A tyrosine on a helix of sarcosine oxidase subunit gamma, from Ectothiorhodospiraceae, marks the site this 72-residue minibinder faces. A phenylalanine and several glutamates lie close by, so the surface is both aromatic and acidic. All structures and outcomes here are computed, with no assay behind any verdict.

Target sequence: MNRLSPAHDILPRERFDWGEVRGMAVPLKAPQRPATWVADLSPLTRVLVKGGDAAGWLAARGLPVPEDWFVCRDLAELGDDVFMARTGSGEFLLHDGPGGALAERLGPLPEGLENGTRVLARDDQEVALGGEHAAMLMAEFCALDLSTTGDALLYTRVAGVGVWLRVEAGPVYRMGCEPSYGEFLFETLMHGVREMQGEVIGFSDFYTIREDPK

Starting binder: MYVEAERARVGSGYLTIRIRVGDRIYFARIRRDGDRPIFEILQFRLRAFVDVSEDALEVLRRYFEEFKEELS

The two are predicted to dock like this:
């Protein structure tokens, strides 16, 4: 295996099916579906596009250039769980889904500046927290009122860690942080979930739930 | 009071280490600035950045020196 999740050392092994997603070893399936859950989504691909011609870079690749800042835009025509958000006048976060459709569209990323634009793969720790007690747990971990966020991409703190955060239907709280804090973030959320009699779910479980939320 | 390091992991430009001081567990991130370490320490129960004892800092400095060449 060539890639490890920042949370790798604390992810459960006993009775979990493990596998590889995009070269990263992670739990794929839990022994059963808990009512409250946390999932390690770090295997997903994320790209930051930043520079004076970031919009041009996107347009040249047939990607939209949103005008609103900090608003998530699904790119469902590319693939499941593909989205983007503008985070500045020349800054965009691109989030690929499990199928890798965005990676196929982009091809190899430039190694340096391209017309004043830098394109960086992001090795974030990504986490999703959901299920029966998720809103109550997030109210404990996050100072913001998350009940009416719409399609916002929030930059805030969860469990003391700086994250980007998206509230999805369910609700599902999707977030990512710099990898150096990933173990702390995941472990803290996992402990909270377990206090509510929940458990870690696998990467495959997350997408099964997403396809059949009831 | 003894200070124990339980786990260390080297990432790209950083070192993370779990340390125990008494009955408390801390998460430390160590980066390099020239010849000096930068410590950022979180306590799981408080979910906040905290200061730690000089004994704990000594442990972190030893880990920094051990892995210093792998940090940039």
């Amino acid at each position: 295996m060539n890639r490890l999740s920042p949370a790798h050392d604390i992810l459960p092994r006993e009775r979990f099916d493990w596998g590889e997603v995009r070269g990263m070893a992670v739990p794929l399936k839990a022994p059963q579906r808990p009512a409250t859950w946390v999932a390690d989504l770090s295997p997903l691909t994320r790209v930051l596009v930043k520079g004076g011609d970031a919009a041009g870079w996107l347009a040249a690749r047939g990607l939209p250039v949103p005008e609103d800042w900090f608003v998530c835009r699904d790119l469902a025509e590319l693939g499941d769980d593909v989205f983007m958000a503008r985070t500045g006048s020349g800054e965009f976060l691109l989030h690929d889904g499990p199928g890798g459709a965005l990676a196929e569209r982009l091809g190899p990323l430039p190694e340096g500046l391209e017309n004043g634009t830098r394109v960086l793969a992001r090795d974030d720790q990504e986490v999703a927290l959901g299920g029966e007690h998720a809103a109550m747990l997030m109210a404990e971990f996050c100072a913001l009122d998350l009940s009416t966020t719409g399609d916002a991409l929030l930059y805030t703190r969860v469990a003391g860690v700086g994250v980007w955060l998206r509230v999805e239907a369910g609700p599902v709280y999707r977030m990512g942080c710099e990898p150096s804090y990933g173990e702390f973030l995941f472990e803290t959320l996992m402990h909270g979930v377990r206090e509510m009699q929940g458990e870690v779910i696998g990467f495959s479980d997350f997408y099964t739930i997403r396809e059949d939320p009831k | 009071m003894y200070v124990e390091a339980e786990r260390a992991r080297v990432g790209s430009g950083y070192l993370t280490i779990r340390i125990r001081v008494g009955d408390r567990i801390y998460f430390a991130r160590i980066r390099r600035d020239g010849d000096r370490p930068i410590f950022e320490i979180l306590q799981f129960r408080l979910r906040a950045f905290v200061d730690v004892s000089e004994d704990a800092l000594e442990v972190l400095r030893r880990y920094f020196e051990e892995f210093k060449e792998e940090l940039s």

That tyrosine is the target's Y181, and its neighbours include F184, E178, E183 and E187. The binder meets them with its strands and loops. Every mutation is made in the binder, on the best design so far, and compared with that design.

## Variant 1: R7->F

If we swap in R7->F, is the binder predicted to hold the target any differently?

Result: Yes, its modelled hold is far weaker. In the starting binder, loop residue R7 lies against the target's D9 and forms a salt bridge with E183. Phenylalanine offers these acids no positive charge, which may explain why the variant cannot be placed reliably. R7 stays.

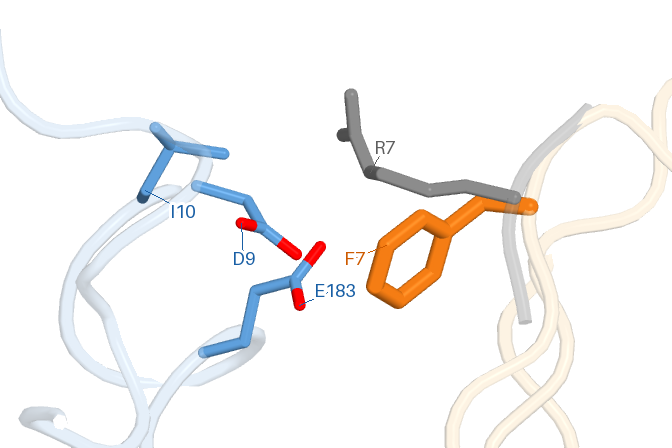
R7->F is laid onto the earlier design's pose, with the old side chain gray, the new one orange and target residues D9, I10 and E183 blue. The close-ups each come from a single predicted structure, whose polar contacts are dashed; only those that persist from model to model count as bonds in the text.

## Variant 2: L42->V

Does L42->V leave predicted binding unchanged?

Result: No, predicted binding drops sharply. L42, on the binder's fifth strand, rests against the target's Y181 and F184. Valine is also hydrophobic, but it is shorter and probably cannot reach both rings as well. Its binding position is uncertain, and leucine is kept.

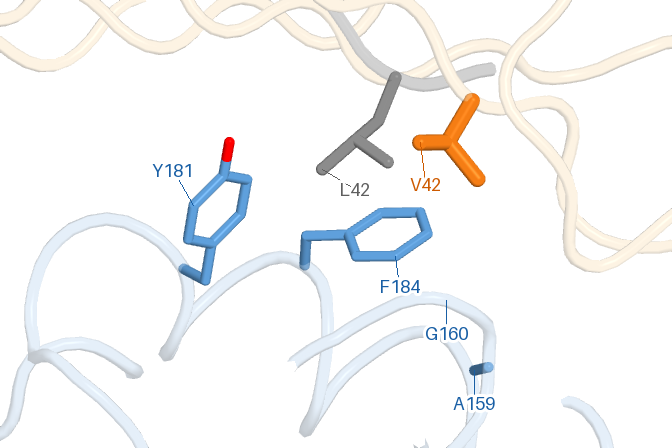
L42->V is shown with target residues A159, G160, Y181 and F184.

## Variant 3: F44->D

What is the expected affinity change for F44->D?

Result: A large decrease is expected. From a binder loop, F44 presses against the target's F184 and E187. Aspartate removes the ring and would bring a negative charge near E187, and either could be costly. No dependable arrangement emerges, so F44 remains.

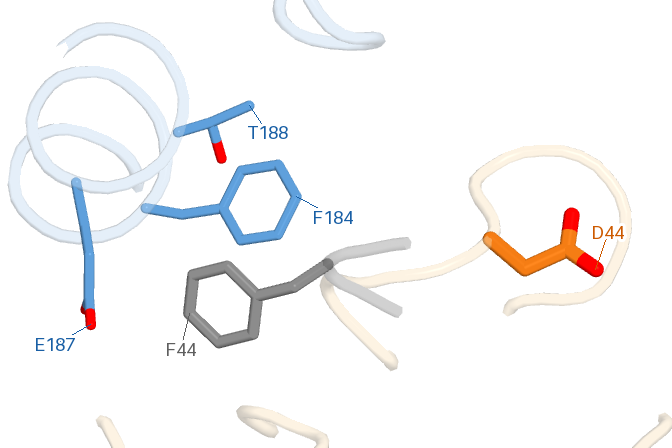
F44->D is laid onto the earlier design's pose beside target residues F184, E187 and T188.

## Variant 4: Y14->I

Can you tell me if Y14->I compromises predicted binding?

Result: Yes, predicted binding is weaker. Y14, on the binder's third strand, covers the target's P179 and S180. Flat aromatic rings often sit well against proline, and branched isoleucine may be a poor substitute. The new contacts are uncertain, and tyrosine is retained.

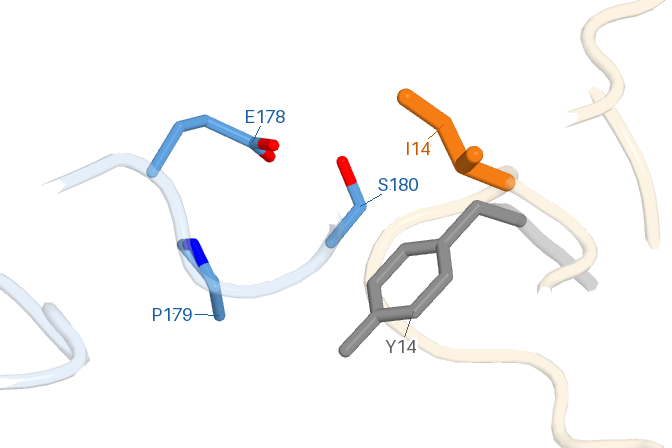
Y14->I appears with target residues E178, P179 and S180.

## Variant 5: F44->I

Could you say whether, after F44->I, the binder is predicted to attach better than before?

Result: No, it is predicted to attach far less well. The binder's F44 meets the target's F184 and E187, whereas the isoleucine variant finds no clear placement. Hydrophobic character alone seems insufficient here, and the mutation is dropped.

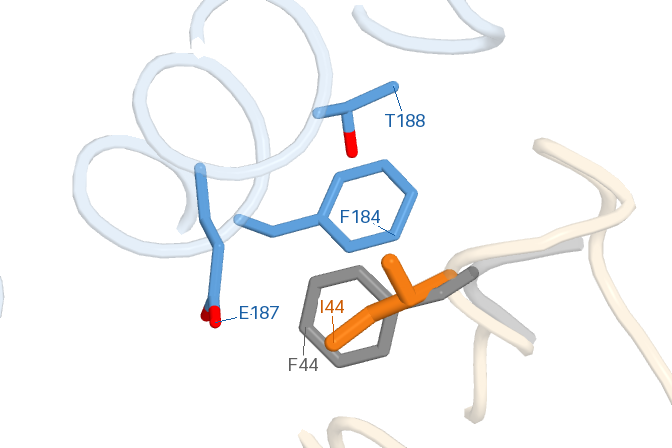
F44->I is drawn with target residues F184, E187 and T188.

## Variant 6: E40->D

With E40->D swapped in, does the modelled hold on the target differ?

Result: Yes, the binder is predicted to hold on better. E40, on its fifth strand, hydrogen bonds to the target's Y181, while the shorter aspartate keeps the charge and only grazes that ring. The contacts do not explain the gain, but they show that a modelled hydrogen bond can be dispensable. E40->D is carried forward.

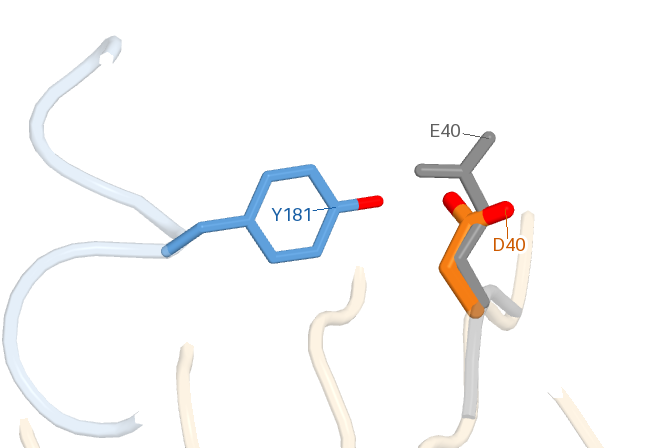
E40->D is shown beside the target's Y181.

## Variant 7: G11->Y

Is predicted binding unchanged by G11->Y?

Result: No, predicted binding falls a long way. G11, on the binder's second strand, makes no lasting contact with the target. Tyrosine adds bulk where there is no side chain, but the resulting complex is too uncertain to reveal a cause. Glycine stays.

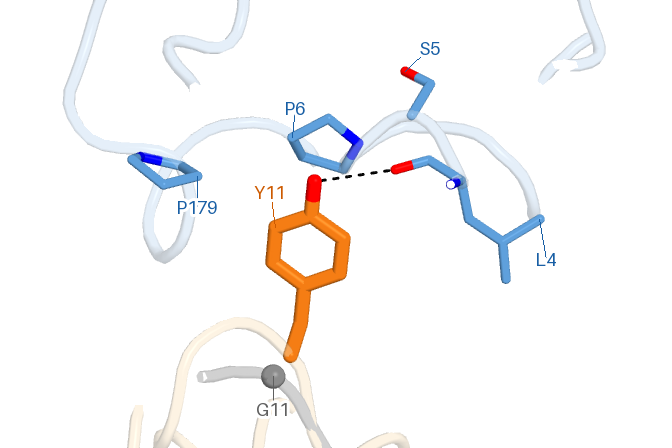
G11->Y appears with target residues L4, S5, P6 and P179.

## Variant 8: Q43->T

What affinity change is expected from Q43->T?

Result: A large predicted decrease. Q43, on the binder's fifth strand, only brushes the target's F184, and the threonine variant has no reliable placement. So light a contact does not account for the loss, especially as threonine usually suits strands. The mutation is set aside.

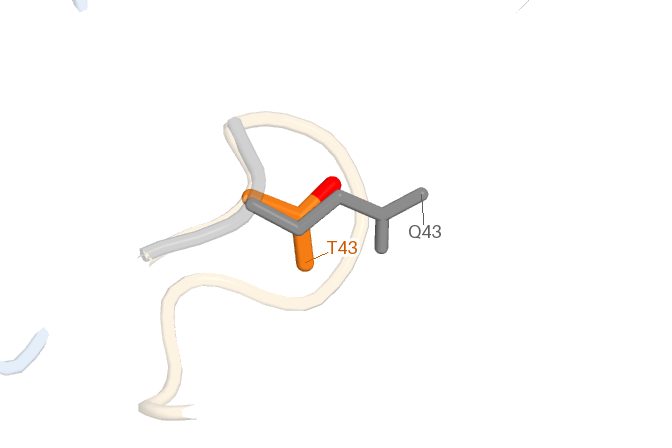
Q43->T is shown with no target residue close enough to draw.

## Variant 9: L42->V

Now that the binder carries D40, does L42->V compromise predicted binding?

Result: Yes, predicted binding is severely compromised. The binder's L42 still sits against the target's Y181 and F184, and valine again leaves the complex ill defined. The same loss in both backgrounds suggests that valine fits these rings poorly. L42 is kept.

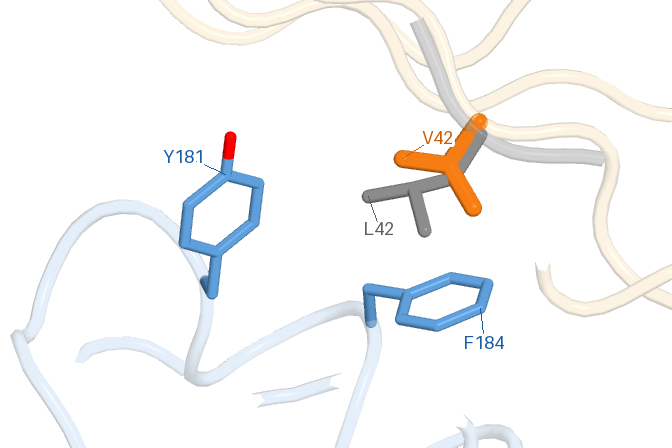
L42->V is drawn beside target residues Y181 and F184.

## Variant 10: Q43->D

After Q43->D, is the binder expected to attach better than before?

Result: Yes, it is predicted to attach better. Like the glutamine it replaces, the binder's D43 only skims the target's F184. The side chain becomes shorter and negatively charged, but no new contact explains the benefit. The best design so far becomes E40->D/Q43->D.

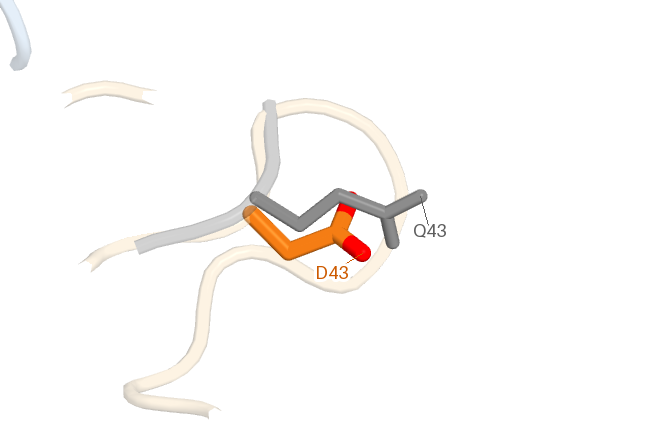
Q43->D is pictured with no target residue near enough to include.

## Variant 11: G11->Y

If we swap G11->Y into the binder that now carries D43, is its predicted hold any different?

Result: Not really; the modelled hold is about the same. Where glycine has no lasting contact, the binder's Y11 hydrogen bonds to the backbone of the target's L4 and lies against L4, S5, P6 and P179. These additions bring no clear advantage, so G11 remains. Only Q43->D separates this variant from variant 7, showing how much a mutation's effect can depend on its background.

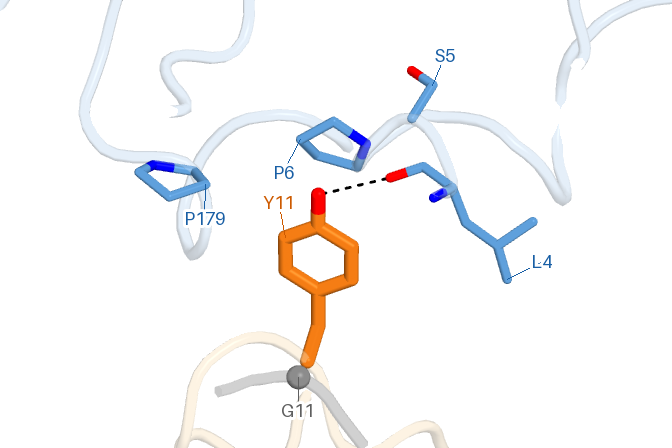
G11->Y is shown with target residues L4, S5, P6 and P179.

## Variant 12: R18->N

Does R18->N leave computed binding as it is?

Result: No, computed binding goes down steeply. In the best design so far, R18 reaches from the third strand to form a salt bridge with the target's E187. Asparagine is neutral and probably too short to span that gap. The variant cannot be positioned with confidence and is not kept.

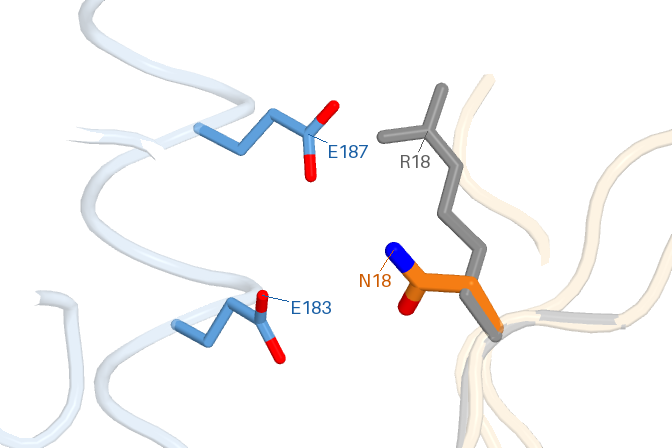
R18->N is laid onto the earlier design's pose near target residues E183 and E187.

## Variant 13: F44->V

What is the expected change in affinity for F44->V?

Result: A decrease is predicted. The binder's F44 lies against the target's F184 and E187, but valine loses E187 and scarcely reaches F184. The smaller side chain seems to cover too little of the helix, so phenylalanine stays.

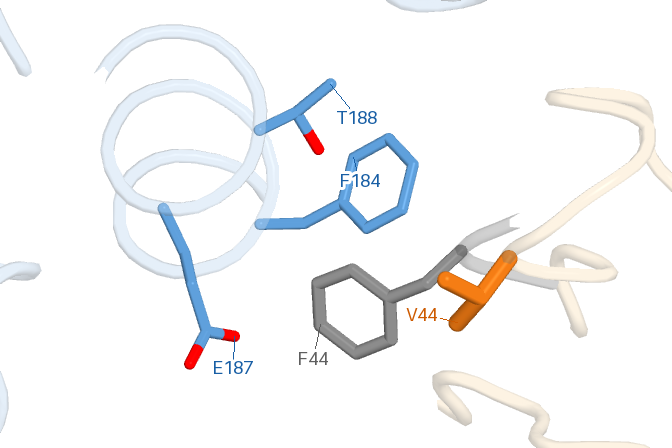
F44->V appears beside target residues F184, E187 and T188.

## Variant 14: F44->L

Can you tell me whether F44->L compromises modelled binding?

Result: Yes, modelled binding suffers greatly. With leucine replacing the binder's ring against the target's F184 and E187, no trustworthy arrangement is found. Aspartate, isoleucine, valine and leucine all fall short, which suggests that a broad aromatic face matters. F44 is retained.

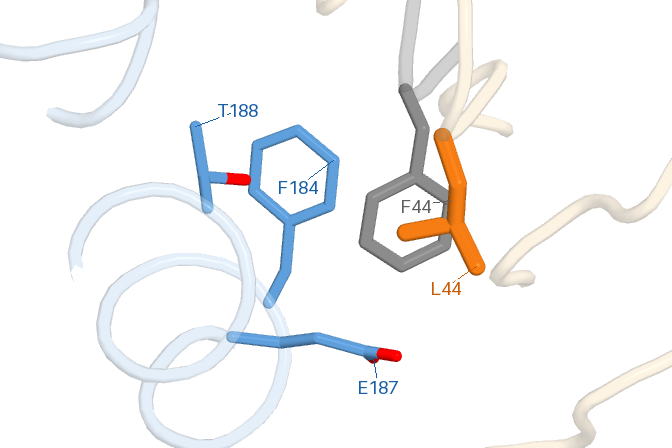
F44->L is shown with target residues F184, E187 and T188.

## Variant 15: R29->F

Could you say whether the binder is predicted to attach better after R29->F?

Result: No, predicted attachment is far poorer. R29, on the binder's fourth strand, forms a salt bridge with the target's E178, and it both leans on and hydrogen bonds to S180 and Y181. Phenylalanine can supply bulk but none of those polar links, a likely reason its placement is uncertain. R29 stays.

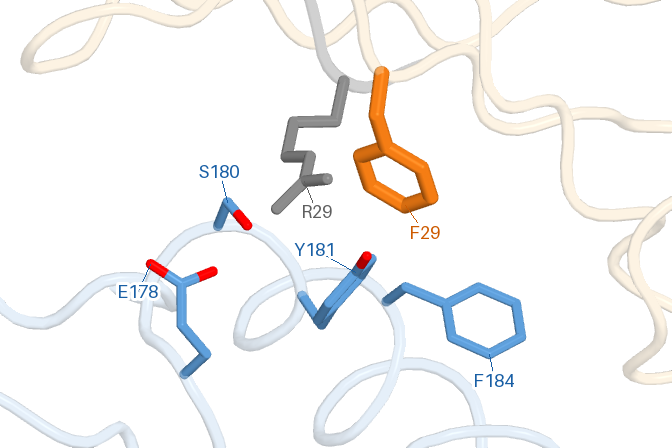
R29->F is drawn with target residues E178, S180, Y181 and F184.

## Variant 16: R18->W

If we swap in R18->W, does the predicted hold on the target change?

Result: Yes, the binder is predicted to hold on far better. It gives up the salt bridge from R18 to the target's E187, but W18 hydrogen bonds to E183 and spreads across E183, F184 and E187. The binder's F44 also gains contact with the target's T188 and H191.

Tryptophan combines a wide ring with a hydrogen bond donor, which plausibly suits a patch mixing phenylalanine with glutamates. Together with the asparagine result, this suggests that reach and coverage matter more here than charge. R18->W is carried forward.

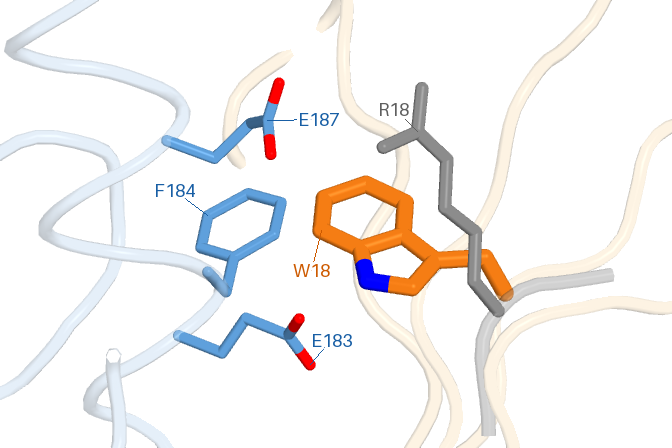
R18->W appears with target residues E183, F184 and E187.

## Variant 17: L42->M

Does L42->M leave predicted binding unchanged?

Result: No, predicted binding drops greatly. The binder's M42 keeps leucine's contacts with the target's Y181 and F184 and adds G160, while the binder's R7 picks up the target's I10. These contacts do not explain the loss, though leucine's shape may fit better than either flexible methionine or short valine. L42 remains.

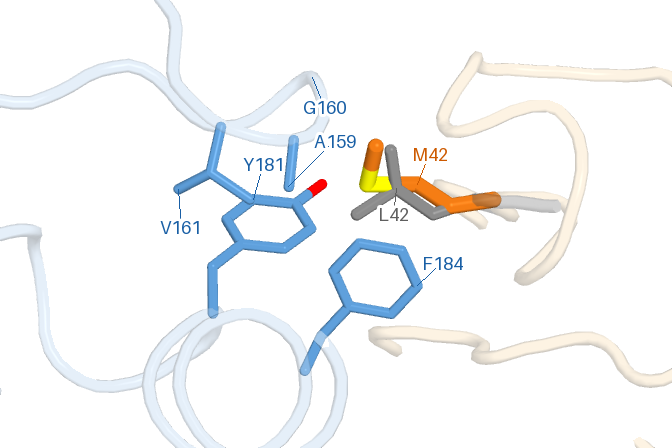
L42->M is shown with target residues A159, G160, V161, Y181 and F184.

## What does this target want from a binder?

The best design overall is variant 16, R18->W/E40->D/Q43->D. It is predicted to bind far better than the starting binder, and its interface is modelled with confidence.

Final binder: MYVEAERARVGSGYLTIWIRVGDRIYFARIRRDGDRPIFDILDFRLRAFVDVSEDALEVLRRYFEEFKEELS

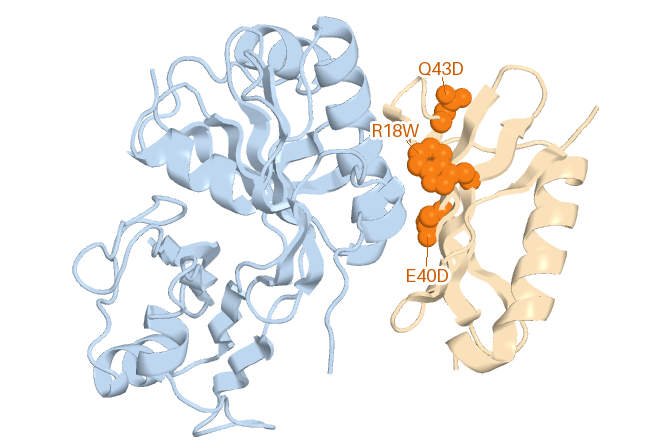
The whole final complex shows the target in pale blue and the binder in pale orange, with the side chains of R18->W/E40->D/Q43->D as orange spheres.

The predictions favor closely fitted hydrophobic cover around the target's Y181 and F184. On the binder, that means leucine at 42, phenylalanine at 44 and tryptophan at 18, which also hydrogen bonds to the target's E183. The binder's F27 and F49 add to this cover, and its R47 meets the target's F141 and A159, although no variant tests those positions.

Around that centre, the predictions favor arginines facing the acids: binder R7 with target E183 and E187, and binder R29 with target E178, S180 and Y181. The binder's R9, also untested, hydrogen bonds to the target backbone at S5 and P6. Tyrosine is preferred to isoleucine at binder position 14, and aspartate does best among the residues tried at 40 and 43, for reasons the contacts leave open.

The predictions argue against replacing the binder's R7 or R29 with phenylalanine, removing the ring at 44, or using asparagine at 18, threonine at 43, or valine or methionine at 42. Tyrosine at 11 is neutral at best, so extra contacts alone are no reason to keep a mutation.